The target is ribosomal RNA small subunit methyltransferase J from Idiomarinaceae.

Target sequence: MTPTVALLAATPAFADAAKRLAEQYQLADSPQPDAEFVLYLDDDGLALHWLSMPKMTPLRINLGEGKSGFRARQASIKDEAIARAVGLGKGQRPRVLDATAGLGRDAFLLASMGCQVALSERHAVVAALLQDGLARAARRVDWLPERLYFAASDSLFSGAGLRSDIDVVYLDPMYPKAAGNKQRAAVKKDMQMFQQLVGADSDADALLEPALAMAQQRVVVKRPQHADWLAGLKPNSQIISKKHRFDVYQR

Starting minibinder sequence: NKEELIDILKEIYDDIVYGLEDYHETSMLAIESGDGEITQQLMWLLRDIYDDIEDDAKEYFKALKEVLA

All structures here were computed rather than measured, so every effect on binding is a prediction.

The first variant, D22I, left predicted binding unchanged. In the binder's first helix, D22 had formed a salt bridge with target R184, whereas isoleucine rested against target A185. A salt bridge between binder E59 and target R71 also disappeared. The new nonpolar contact may have offset these losses, or the bridges may have contributed little. The starting design remained the baseline, the best design so far on which each variant was built.

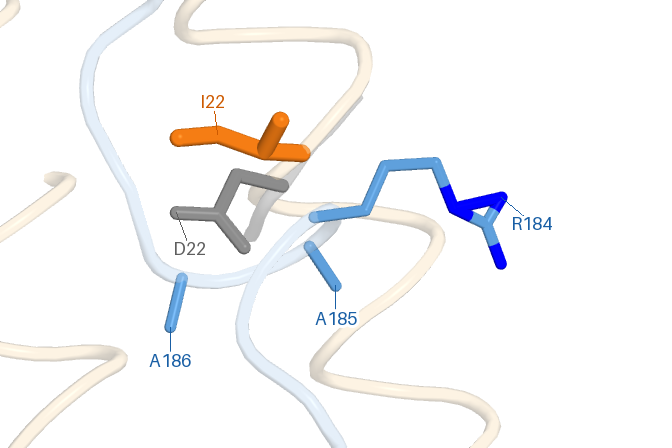
D22I near target R184, A185 and A186, with the old side chain in gray, the new one in orange and target residues in blue. Here and below, any dashes link polar atoms that lie close in one sampled model; some don't hold up in repeat predictions, and the text doesn't count them.

I49L, in the binder's second helix, was predicted to bind far worse. I49 had only grazed target R184, and the leucine variant could not be placed on the target with confidence, so the contacts do not explain the loss. One possibility is that isoleucine's branching near the backbone helps the binder's helices fit together. I49 was retained.

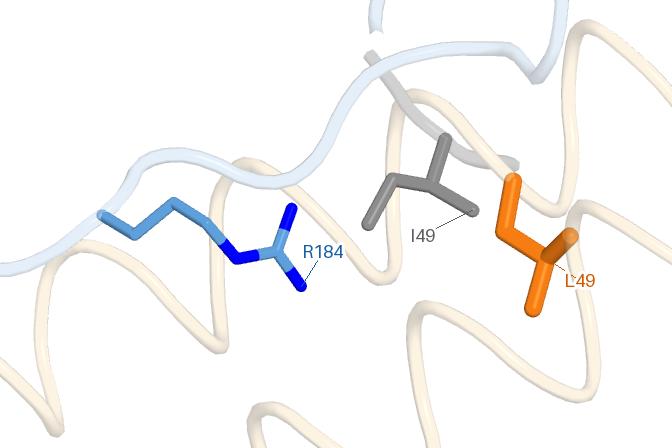
I49L shown with target R184.

With L45P, predicted binding was about the same. Proline lay against target N181 and R184, as leucine had, and binder T26 gained a contact with R184. Proline usually strains a helix because it lacks a backbone amide hydrogen, so this tolerance deserves caution. The replacement was not kept.

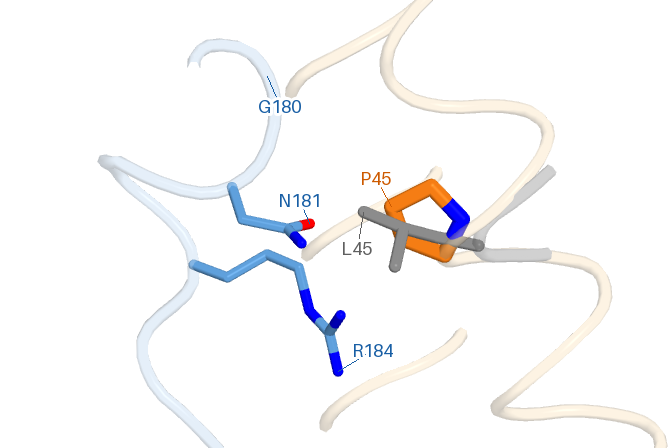
L45P beside target G180, N181 and R184.

Y18E was expected to leave affinity essentially unchanged. The binder's tyrosine had touched target V187 and K188 and hydrogen-bonded to Q192 and the V187 backbone, while glutamate found no lasting partner. Elsewhere, binder L45 reached target A186, and binder E59 lost its bridge to target R71. A residue can evidently look well connected yet be dispensable. The baseline kept Y18.

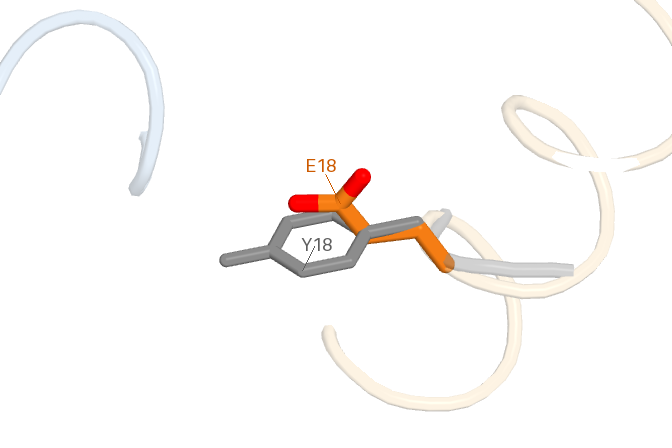
Y18E, with the old binder laid onto the new pose and no target residue close enough to be drawn.

D22A was predicted to bind about as well as the baseline. Like isoleucine, alanine traded the salt bridge with target R184 for contact with A185, and the bridge from binder E59 to target R71 again vanished. Neither charge nor bulk seemed essential at position 22, and the baseline stood.

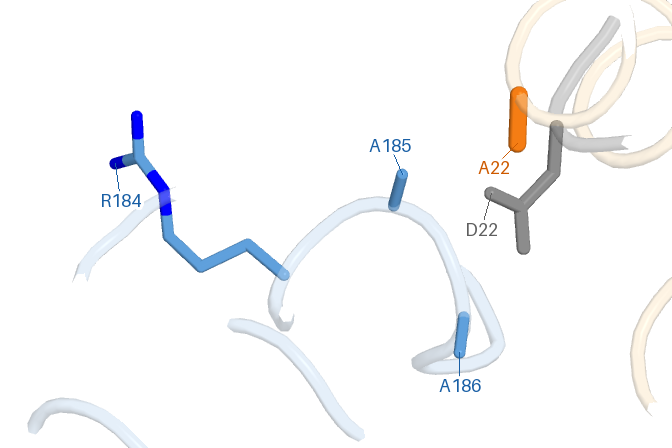
D22A alongside target R184, A185 and A186.

E59L was predicted to strengthen binding greatly. In the binder's second helix, glutamate had touched target F70 and formed a salt bridge with R71. Leucine instead nestled against K67, F70 and R71 on that target helix. Binder K62 also gained contact with target Q74, while binder D56 lost its bridge to target K188. Lysine and arginine carry their charges at the ends of hydrocarbon stems, and beside an aromatic ring those stems can form a nonpolar patch, which probably suited leucine better than a carboxylate. This variant became the baseline.

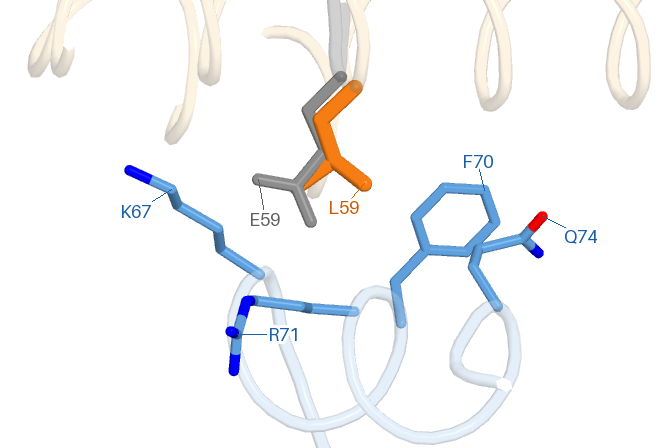
E59L with target K67, F70, R71 and Q74.

Adding L45A improved predicted binding. In the new baseline, binder L45 no longer had a persistent target contact, whereas alanine sat against target R184. Binder Y18 also gained contacts with target A186 and K188 and a hydrogen bond to the V187 backbone, although binder D51 lost touch with target K243. A small side chain may let this target loop settle closer, and alanine favors a helix in a way that the proline tried on the earlier baseline does not. L45A was carried forward with E59L.

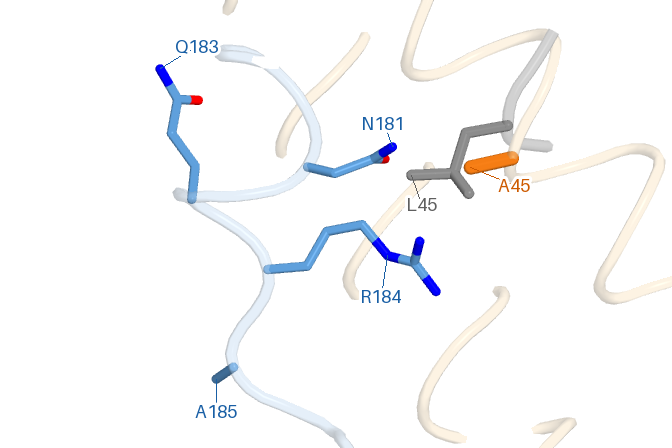
L45A among target N181, Q183, R184 and A185.

I38V made no appreciable difference to predicted binding. Both side chains met target G180, and in the variant binder Q41 leaned on that glycine as well. Valine is one carbon smaller than isoleucine, and the extra carbon apparently added little. The baseline remained L45A/E59L.

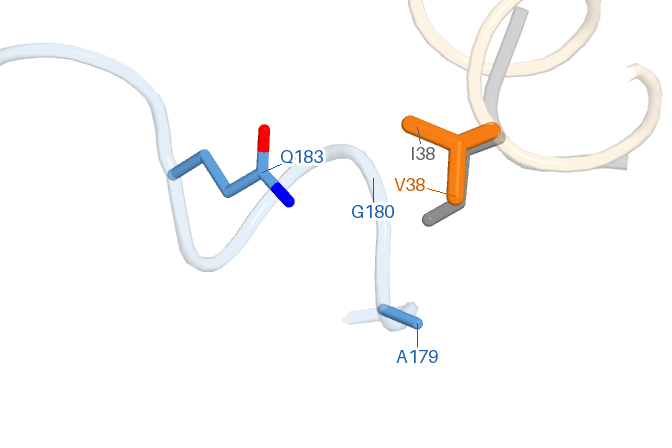
I38V next to target A179, G180 and Q183.

Q41L was predicted to bind more weakly. The binder's glutamine had rested on target A178 and hydrogen-bonded to the backbone of G180, which leucine could touch but not bond to. Binder T26 and L42 also lost their interactions with target R184. New contacts from binder I49 to target R184 and from binder D56 to target R71 did not appear to compensate. An alanine- and glycine-rich loop leaves its backbone accessible and plausibly needs a polar partner, so Q41 stayed.

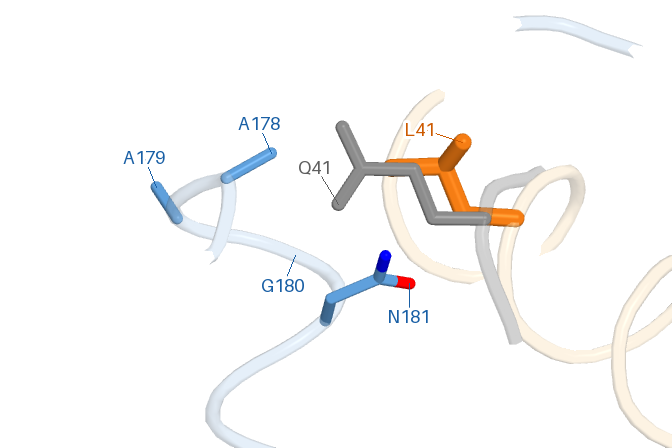
Q41L facing target A178, A179, G180 and N181.

Predicted binding was unchanged by D52N. Asparagine stayed against target K243, with a hydrogen bond in place of aspartate's salt bridge. Meanwhile, binder D55 formed its own bridge to K243 and binder D51 came into contact with it, while binder D22 parted from target A186. Neighboring acids may have covered for the missing charge. The replacement was set aside.

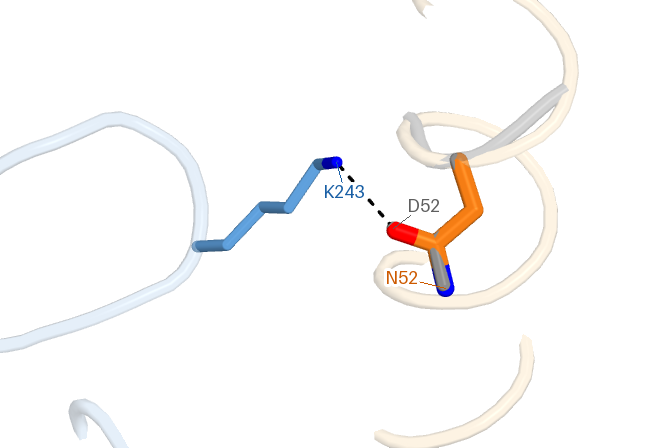
D52N shown with target K243.

D51Y was expected to enhance affinity. Aspartate had touched only target K242, but tyrosine lay against both K242 and K243. Binder R47 also gained a hydrogen bond to target Q225, while binder Y18 and D22 lost contact with target A186. A broad aromatic ring can cover lysine stems, and it probably added useful surface here while nearby binder acids paired with the charged tips. The baseline became L45A/D51Y/E59L.

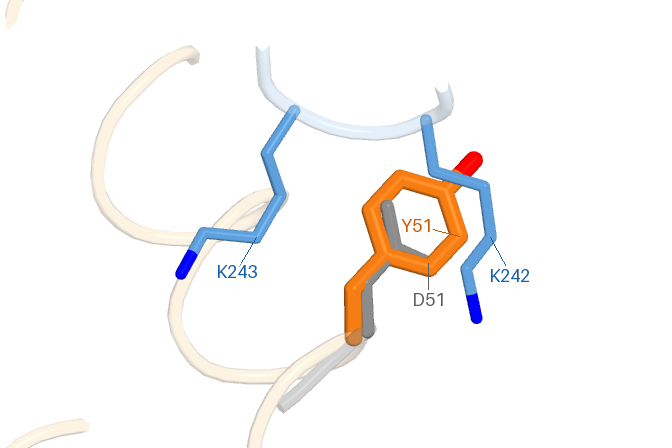
D51Y beside target K242 and K243.

The I38D variant was predicted to bind much like this baseline and was not adopted. Aspartate still touched target G180, although binder Q41 lost its hydrogen bond there and binder Y18 separated from target V187. Together with valine, this suggested a permissive position. It also showed that the Q41 bond could go without a predicted penalty, so that bond alone may not explain Q41L.

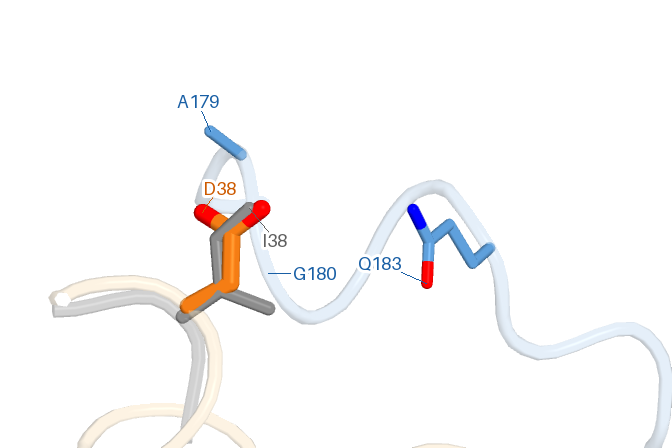
I38D near target A179, G180 and Q183.

W44Y left expected affinity where it was. Tryptophan had both contacted and hydrogen-bonded to target H226, and tyrosine preserved the contact without the bond. An aromatic ring against this histidine may be sufficient, although no nonaromatic residue was tested. The binder kept W44.

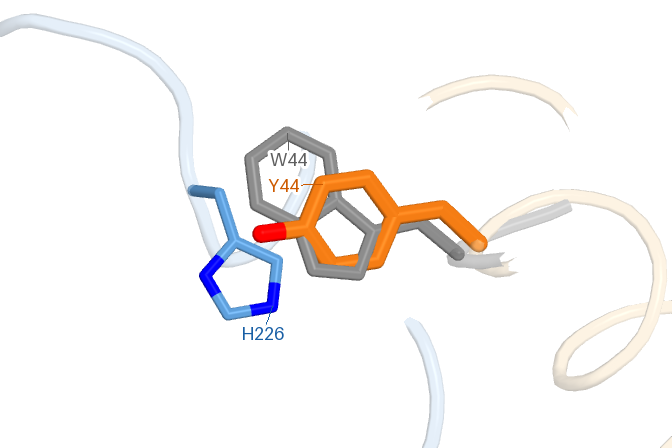
W44Y alongside target H226.

For Q41E, predicted binding was essentially unchanged. Glutamate maintained the contact with target A178 and hydrogen-bonded to the backbone of A179 as well as G180. It has glutamine's reach and can accept bonds from backbone amides, which fits a preference for a polar side chain here. With no clear predicted gain, the baseline was retained.

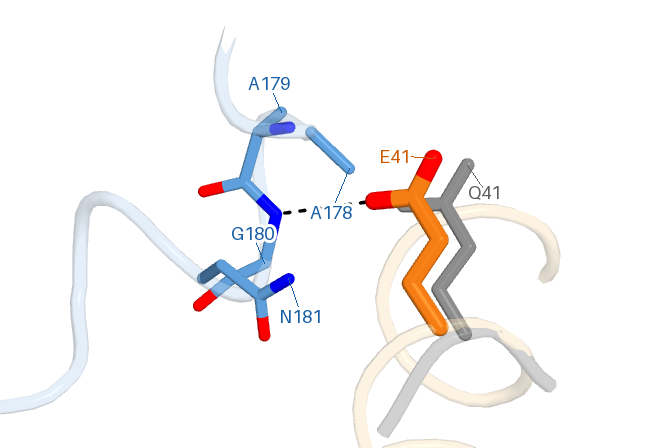
Q41E with target A178, A179, G180 and N181.

D48L was predicted neither to strengthen nor to weaken binding. Leucine met target K243 just as aspartate had. Binder D55 gained a salt bridge to that lysine, while binder D52 no longer lay closely against it. Exchanging an acid for leucine reached no additional target residue here, which may be why it differed from E59L. It was not carried forward.

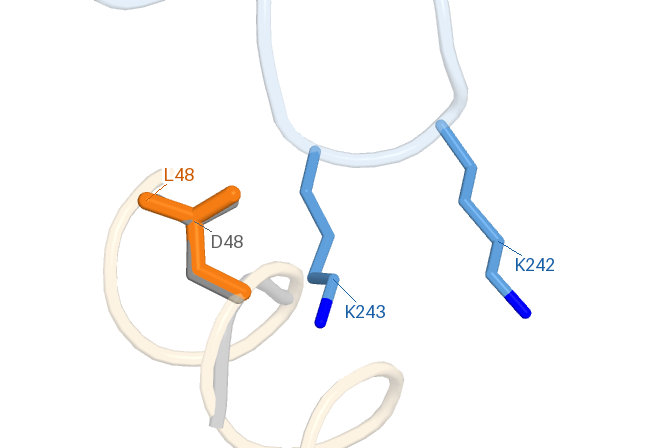
D48L next to target K242 and K243.

D22L had little effect on predicted binding. Leucine gave up the salt bridge to target R184 and settled against A186 and V187. Binder D52 gained a bridge to target K188, while binder D15, Y18 and T26 lost interactions with target K188, V187 and R184, respectively. As with isoleucine and alanine, the contacts seemed to rearrange without net benefit, and D22 stayed.

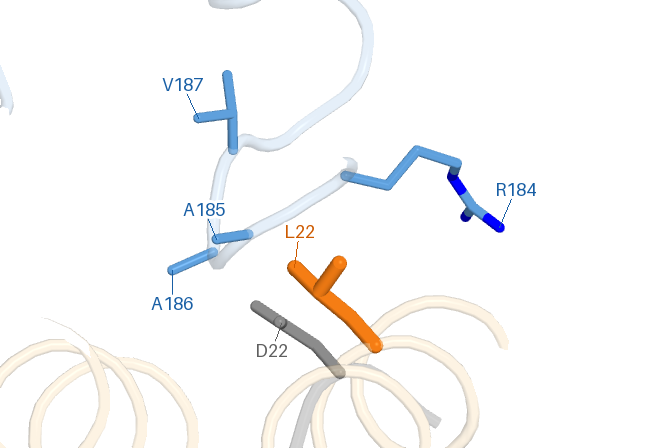
D22L among target R184, A185, A186 and V187.

Q41F reduced predicted binding. Phenylalanine touched target K182 in place of A178 and could not make glutamine's hydrogen bond to the G180 backbone. Binder D22 and T26 lost their polar links to target R184, and binder D15 lost contact with target K188. As with leucine, a nonpolar side chain here seemed to disturb the fit along the wider loop, and the replacement was dropped.

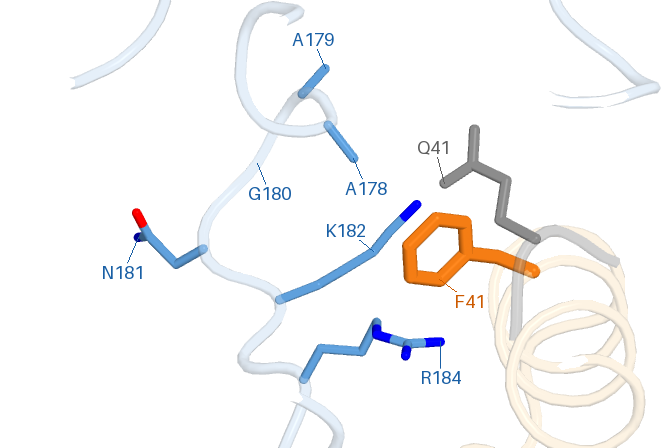
Q41F near target A178, A179, G180, N181, K182 and R184.

The best design overall was L45A/D51Y/E59L, which was predicted to bind far more tightly than the start.

Final sequence: NKEELIDILKEIYDDIVYGLEDYHETSMLAIESGDGEITQQLMWALRDIYYDIEDDAKLYFKALKEVLA

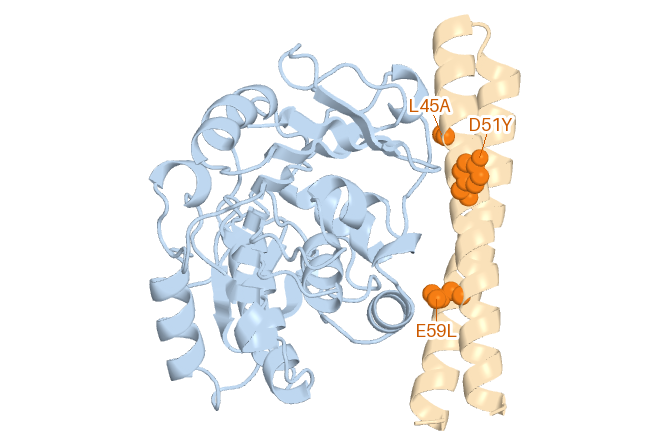
The final complex, with the target in pale blue, the binder in pale orange and the side chains changed by L45A/D51Y/E59L as orange spheres.

Against this target, the predictions favor a binder that sets nonpolar side chains on the stems of basic residues and keeps acids nearby for their charges. At the target helix bearing K67, F70 and R71, leucine at binder position 59 gave the largest predicted gain. Binder L5, I8, I12 and A63 add nonpolar contact there, and D15 and D56 pair with target K67, though these positions were not varied. At target K242 and K243, the predictions favor tyrosine at binder position 51, flanked by the acids D52, E54 and D55.

Along the target stretch from A178 to K188, they favor a small, helix-compatible alanine at binder position 45 and a hydrogen-bonding glutamine or glutamate at 41. Either tryptophan or tyrosine at binder position 44 can face target H226, and binder positions 18, 22, 38, 48 and 52 tolerated the replacements tried without predicted benefit. The changes to avoid are nonpolar residues such as leucine or phenylalanine at binder position 41 and the seemingly conservative exchange of isoleucine for leucine at 49, which caused the largest predicted loss.